User: The target is an HTH merR-type domain-containing protein from Actinomycetes.

Target sequence: MRGDPTPRSARGVYGISVASELSGIPPQTLRHYERRGLLTPARSDGGTRRYSDDDLARLKRISQLVDQGVNLVGVAHILDLESKNDQLKADYSALELLNAKLKTRQNPERAAAPRQCRGEARREAV

Starting minibinder: SPRERRLRRLRARFLELDRLAEARARRSKSKSVRASVAWWGRQFREKPNNIAVLEMLIEAQEEMLARPASADAADDADDDDDDD

In silico complex, binder last:
């Protein structure tokens, strides 16, 4: 796979009016969430907000937390903790992969040894 | 309970702001000034015991009331401040 392009889900493609329609959240509330640091949409060359699919998913998460009774300060903390937890999970998976590669380099004969094929399997059956 | 006392205080604050906002709205035709209040109001009607929603509704009311009346005509254009 050639080097990863920016994931489509992270590309800012929606203007604020379209993001408002898709999320069901009024544009003024979307701007308020940005002012509170809950959302950081990309900006076009002209400085216009561009929301991604990841931004829409984040808006859905914000709405879920508010619906559960969490105020916006608490929402910001939970989103930050969820992001850090995701990063830790990714780091752990990367370390597991690296560790497996280092063990293979230390014991290359082990990767070749699981087979005991000597042509002797037929000496009794045949 | 402390939660019920807080809810009662916030509901009293909401009703006070609602009367002031109604008087302000009779002098303003700006749809965008009321959009966030209407949206949070709908959320509050669906979950009237959700303190976080009620606090957001109150904050939206206070933001609406803090706006100068002369800004209301300009506000109808602000909902489209993206490149569309």

Every structure and binding outcome discussed here is a computational prediction, not a measurement.

What does V33T/S36D do to the binder?

Model: It is predicted to bind worse than the starting design, which remains the current lead. Both positions lie in binder helix 2, where V33 has no steady target contact and S36 hydrogen-bonds to target T29. The variant cannot be placed reliably on the target. A charged aspartate may be a poor substitute for the serine hydroxyl, but V33T could also contribute.

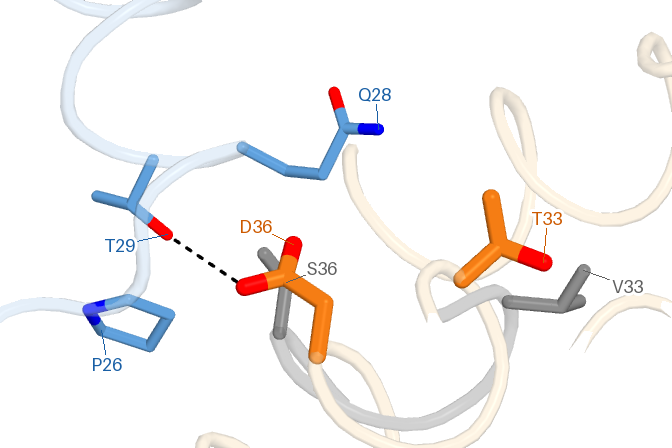
S36D and V33T near target P26, Q28 and T29, with old side chains in gray, new ones in orange and target residues in blue. Throughout, dashed lines are the polar contacts of just the one model drawn; some don't hold up in repeat predictions, and the text doesn't count them.

User: How does K47N/M64W fare?

Model: It comes out behind in the prediction. Binder K47, in a loop, lies against target D67 and forms a salt bridge that a neutral asparagine cannot make. Binder M64, in helix 3, has no consistent partner. The new binding mode is uncertain, so lost charge and added bulk are both possible causes.

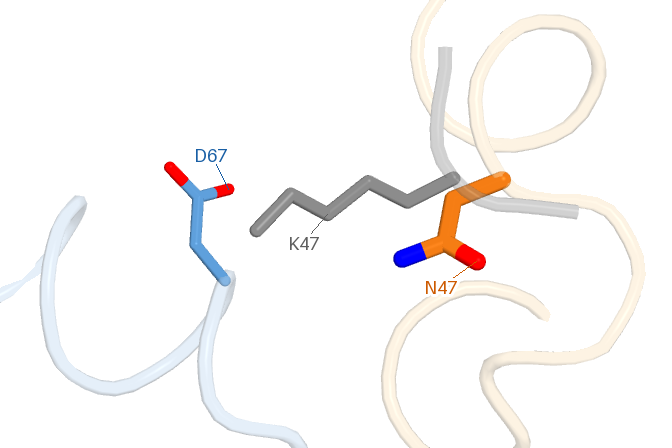
K47N shown with target D67.

User: What about D75A/D81A?

Model: Predicted binding is improved, and this becomes the current lead. In binder helix 4, D75 has no steady contact and A75 only grazes target R31. In the following loop, D81A gives up a salt bridge to that arginine and finds no replacement. These contacts do not explain the gain.

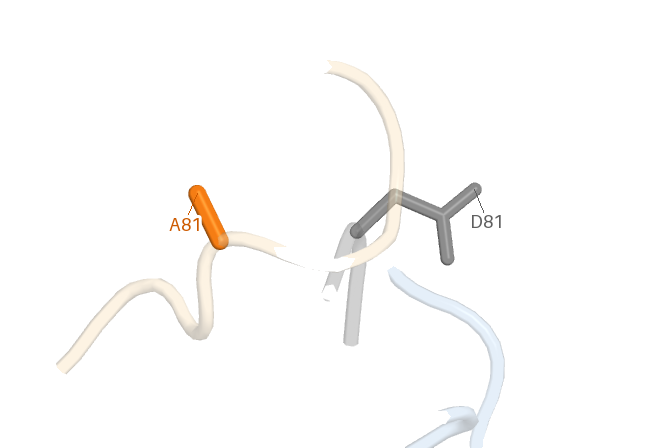
D81A, with the old binder laid onto the new pose and no target residue near enough to draw.

User: And E59I/D78A on that background?

Model: The calculation favors it, so both mutations carry forward. In binder helix 3, E59 hydrogen-bonds to target H32 and pairs with target R36, whereas I59 rests against the histidine. In helix 4, D78 has no steady partner, and A78 brushes target G46 and T48.

Elsewhere, binder V33 and M56 gain packing against target Q28 and Y33, respectively, and binder W40 gains a hydrogen bond to target T29. Binder W39 and K47 lose their packing against target I25 and D67. The histidine ring may suit a nonpolar neighbor, though neither mutation is tested alone.

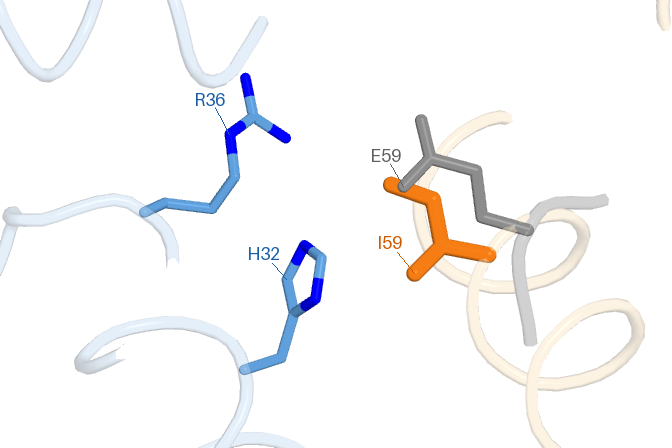
E59I shown with target H32 and R36.

User: What happens with A35V/A60V/E63D?

Model: It comes out far ahead in the prediction and becomes the current lead. Neither alanine has a steady contact, but V35 in binder helix 2 reaches target P27, and V60 in helix 3 meets target H32. Binder D63 keeps the glutamate's hydrogen bond to target H32 and salt bridge to target R35, and also packs against the histidine.

The binder shifts, bringing its S32 against target P27 and its S36 against target P26. S36 now hydrogen-bonds to the backbone of target Q28 instead of to T29, while binder W40 loses packing against target T29 and V66. Modestly larger nonpolar groups and a shorter acid plausibly give a closer fit, but the credit belongs to the set.

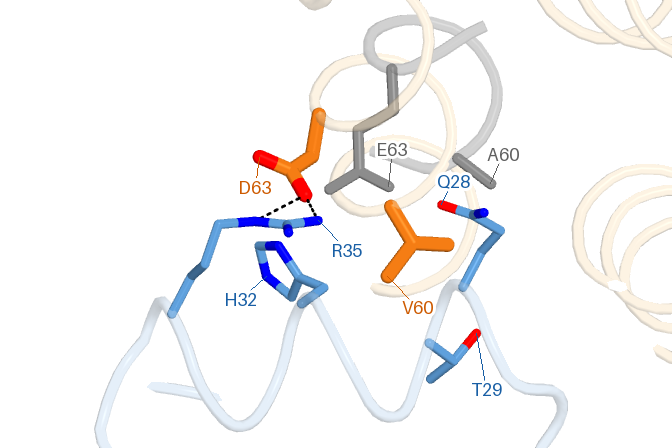
E63D and A60V among target Q28, T29, H32 and R35.

User: How does N50Y/A52Q/V60L compare?

Model: It is predicted to be very damaging, and the current lead stays. Binder loop residue N50 hydrogen-bonds to the backbone of target D67. In helix 3, A52 sits against target G69 and V70, and V60 against target H32. Every replacement is larger, so crowding is plausible, but there is no dependable model of the new complex to confirm it.

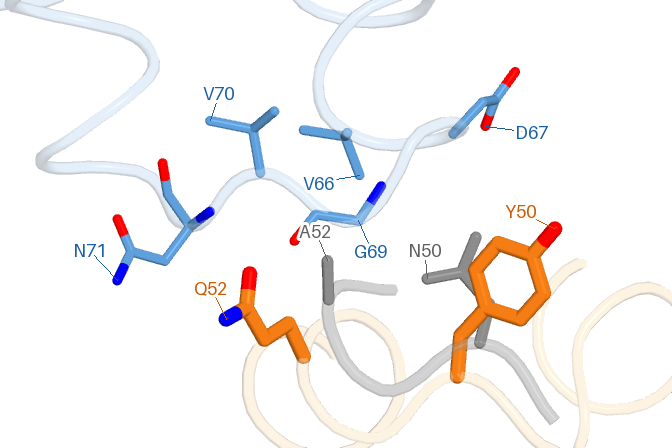
A52Q and N50Y beside target V66, D67, G69, V70 and N71.

User: What does S32D/V33E/S36N do?

Model: Predicted binding is greatly reduced. In the current lead, these helix 2 residues cover target P26, P27 and Q28, with binder S36 bonding to the Q28 backbone. The variant's placement is unresolved. Shielding new acids from water on this uncharged patch may be costly, and asparagine may not reproduce serine's geometry.

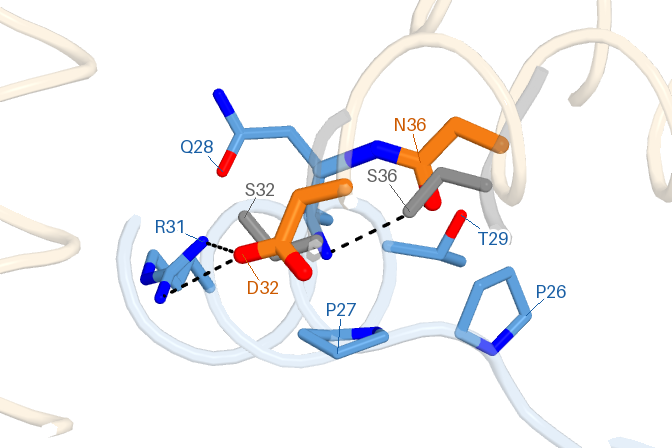
S36N and S32D near target P26, P27, Q28, T29 and R31.

User: And I59T/M64D?

Model: The calculation strongly disfavors it. In helix 3 of the current lead, I59 touches target H32 and L72, and M64 lies against target Q28. No trustworthy arrangement emerges for the variant. Both replacements are smaller and more polar, which suggests a loss of useful nonpolar surface.

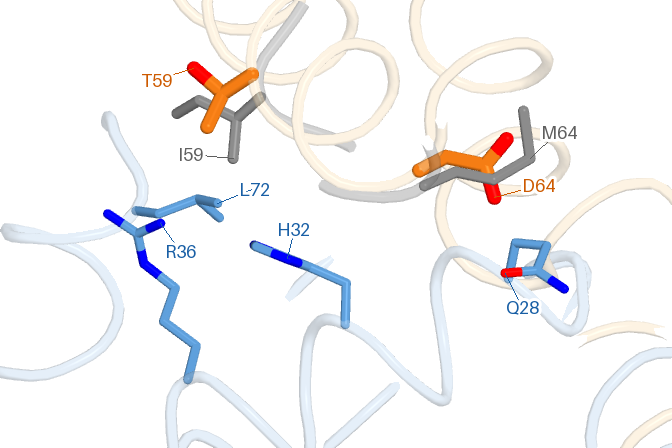
I59T and M64D, with the variant laid onto the earlier design's pose, near target Q28, H32, R36 and L72.

User: What is the prediction for K47R/D63Q/D83H?

Model: It is predicted to bind far worse. Binder K47, D63 and the tail residue D83 form salt bridges with target D67, R35 and R50, respectively, and D63 also engages target H32. Arginine retains its position's charge, but glutamine and histidine do not. Lost charge pairing is a reasonable inference, although the new contacts are too uncertain to read.

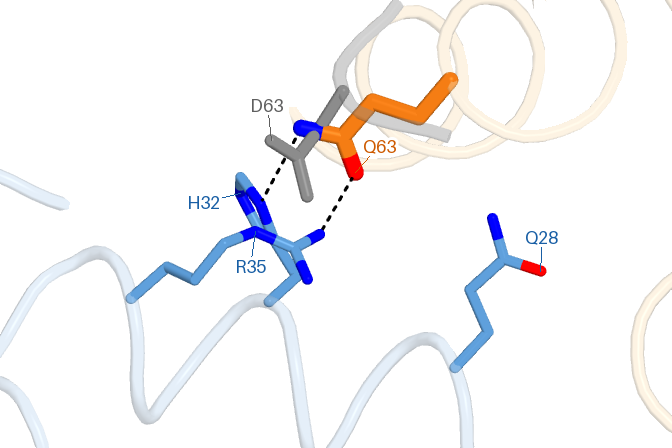
D63Q shown with target Q28, H32 and R35.

User: How about W40Y/K47N/R67E?

Model: This variant falls far behind in the prediction. Binder Y40 keeps the hydrogen bond to target T29 but lacks tryptophan's packing against target Q28. Binder N47 loses the salt bridge to target D67. In the loop after helix 3, R67E removes a positive charge near target R35, but also a hydrogen bond to target Q28, and the glutamate finds no steady partner. The losses seem to outweigh any relief from repulsion.

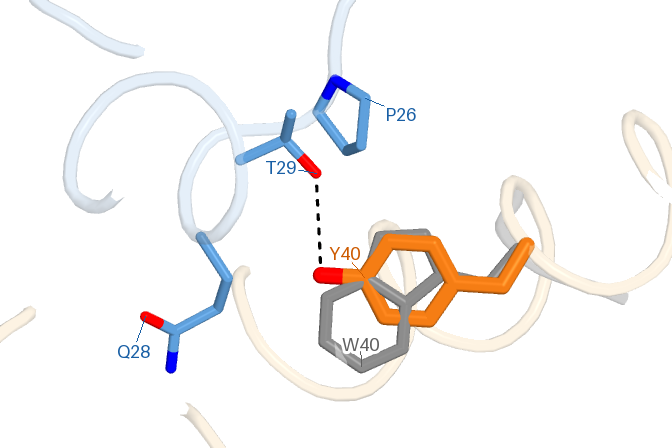
W40Y beside target P26, Q28 and T29.

User: What comes of N50T/D63Y/D76E?

Model: Predicted binding drops sharply. The mutations alter binder N50, which bonds to the target D67 backbone, binder D63, which engages target H32 and R35, and D76 in binder helix 4, which pairs with target R31. The variant has no well-defined docking position. A bulky, neutral tyrosine may fit poorly in place of a short acid, but its effect is not isolated.

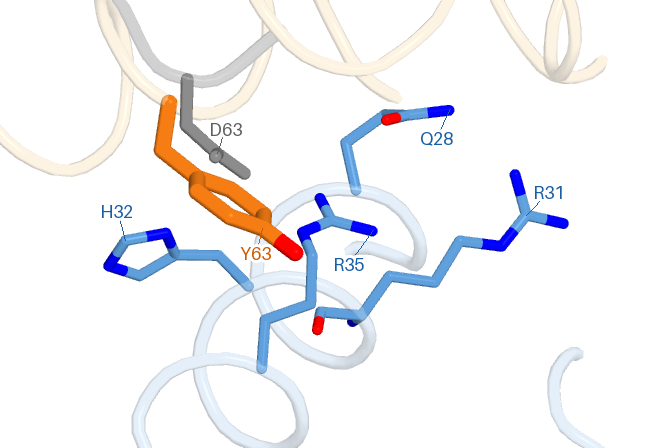
D63Y, with the variant laid onto the earlier design's pose, near target Q28, R31, H32 and R35.

User: And A52L/V53R/D83I?

Model: It is heavily disfavored by the calculation. Binder L52 only skims target G69, where alanine fits against both G69 and V70. In the same helix, V53R trades packing on target V66 for contact and a salt bridge with target D67. D83I leaves target R50 for target S17 and P27.

The binder moves, and its R67 meets target R35, but its N50 loses the backbone bond to target D67 and its I59 leaves target H32. The new contacts apparently fail to make up for the disturbed fit.

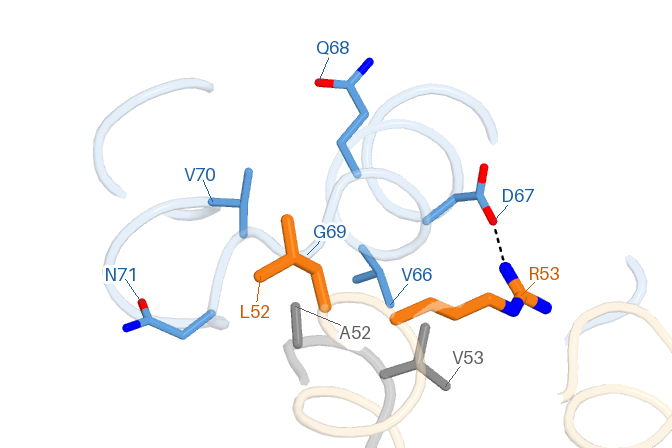
V53R and A52L along the target stretch from V66 to N71.

User: What does D79N/D80T/A81S change?

Model: It is predicted to bind much worse. In binder helix 4, D79 lies against target I16 and bridges to target R31 and R49, while N79 holds none of these. D80T loses a glancing touch on target S17, and A81S replaces a backbone hydrogen bond to target T48 with packing. Binder V33 and M64 also leave target Q28, and binder D76 loses target R31. Since asparagine is close to aspartate in size, charge may matter at position 79, though the accompanying mutations prevent a firm conclusion.

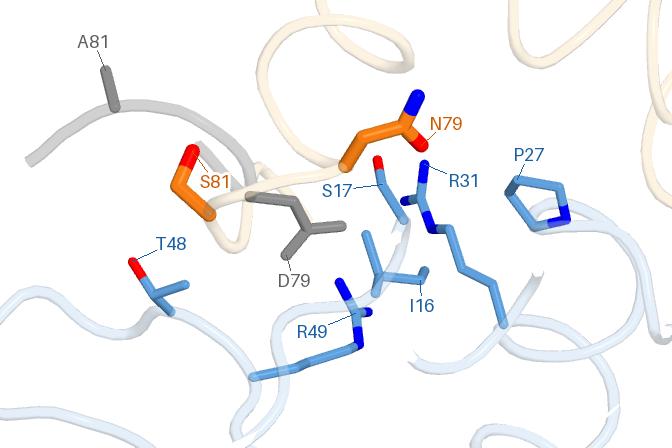
D79N and A81S with target I16, S17, P27, R31, T48 and R49.

User: How does W40Q/R67F/D83L do?

Model: The prediction puts it far behind the current lead. Binder Q40 loses tryptophan's contacts with target Q28 and T29, and binder F67 cannot make arginine's hydrogen bond to Q28. Binder L83 barely reaches target R50, the aspartate's salt-bridge partner, and binder M56 comes off target V66. Nonpolar groups appear to be poor substitutes for these polar interactions, and losing the indole ring may add to the cost.

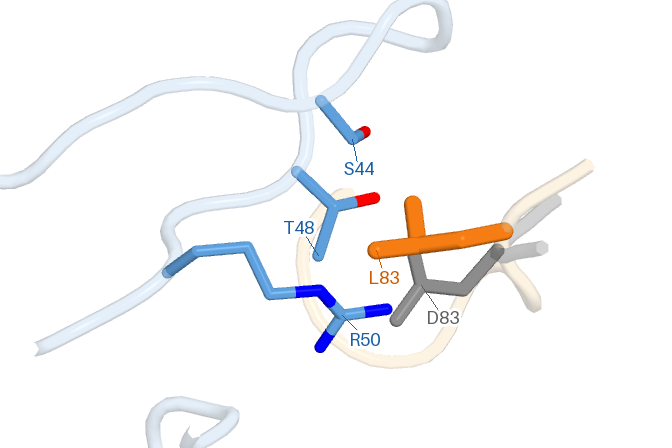
D83L near target S44, T48 and R50.

User: What about N50D/R67E?

Model: Predicted binding is reduced. Binder D50 loses the bond to the target D67 backbone, plausibly because aspartate lacks asparagine's donor group. Binder E67 loses the bond to target Q28, and binder V53 and M56 both part from target V66. Again, reversing the charge near target R35 yields no steady salt bridge.

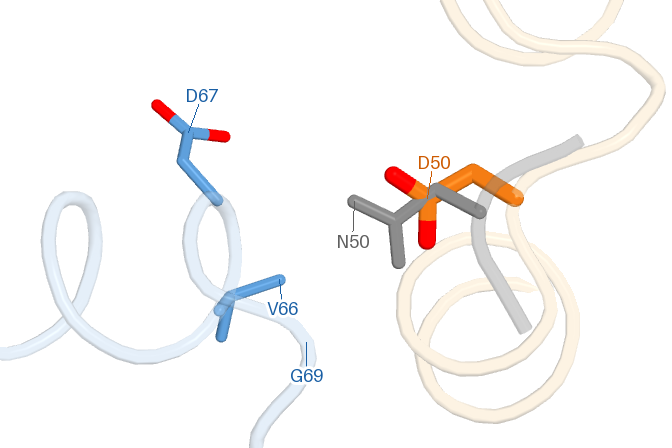
N50D beside target V66, D67 and G69.

User: And A52M/D79L?

Model: It is predicted to be highly damaging. Methionine adds bulk where binder A52 meets target G69 and V70. Leucine might still touch target I16, but cannot replace binder D79's salt bridges to target R31 and R49. The complex is not modelled with confidence, so crowding and lost charge remain inferences.

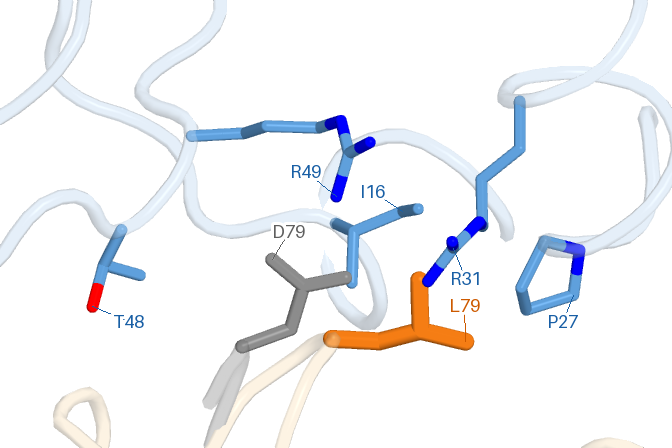
D79L among target I16, P27, R31, T48 and R49.

User: Which design is best overall, and what does this target want from a binder?

Model: The best carries A35V/E59I/A60V/E63D/D75A/D78A/D81A. It is predicted to bind far better than the start, with a confidently modelled interface.

Final sequence: SPRERRLRRLRARFLELDRLAEARARRSKSKSVRVSVAWWGRQFREKPNNIAVLEMLIIVQEDMLARPASADAAADAADDADDD

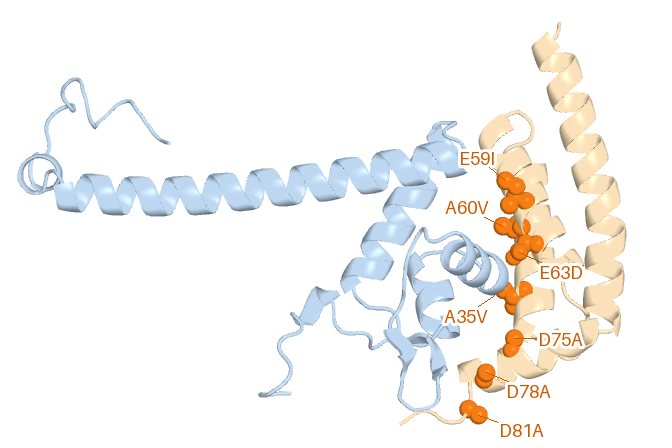
The whole final complex, with the target in pale blue, the binder in pale orange and side chains that differ from the start as orange spheres.

The predictions favor close packing by helices 2 and 3, supported by matched charges, although the evidence comes from combined mutations. In binder helix 2, they favor small, uncharged S32, V33, V35 and S36 over target P26 to Q28, with the large aromatics W39 and W40 hydrogen-bonding to the target's G24 backbone and T29.

In binder helix 3, they favor a small A52 against target G69 and V70, and nonpolar V53, M56, I59 and V60 across target V66, L72 and H32. A short acid at binder position 63 serves target H32 and R35, while binder M64 and R67 meet target Q28.

Around this core, the preferred design offers target D67 a positive K47 and a hydrogen-bond donor at N50. Its acidic D76, D79 and D83 face target R31, R49 and R50, and its backbone at A78 and A81 bonds to target T48.

The calculations disfavor combinations that enlarge binder A52, put acids on the target's P26 to Q28 patch, make binder I59 polar, replace binder W40, K47, N50 or R67, or neutralize binder D63, D79 or D83.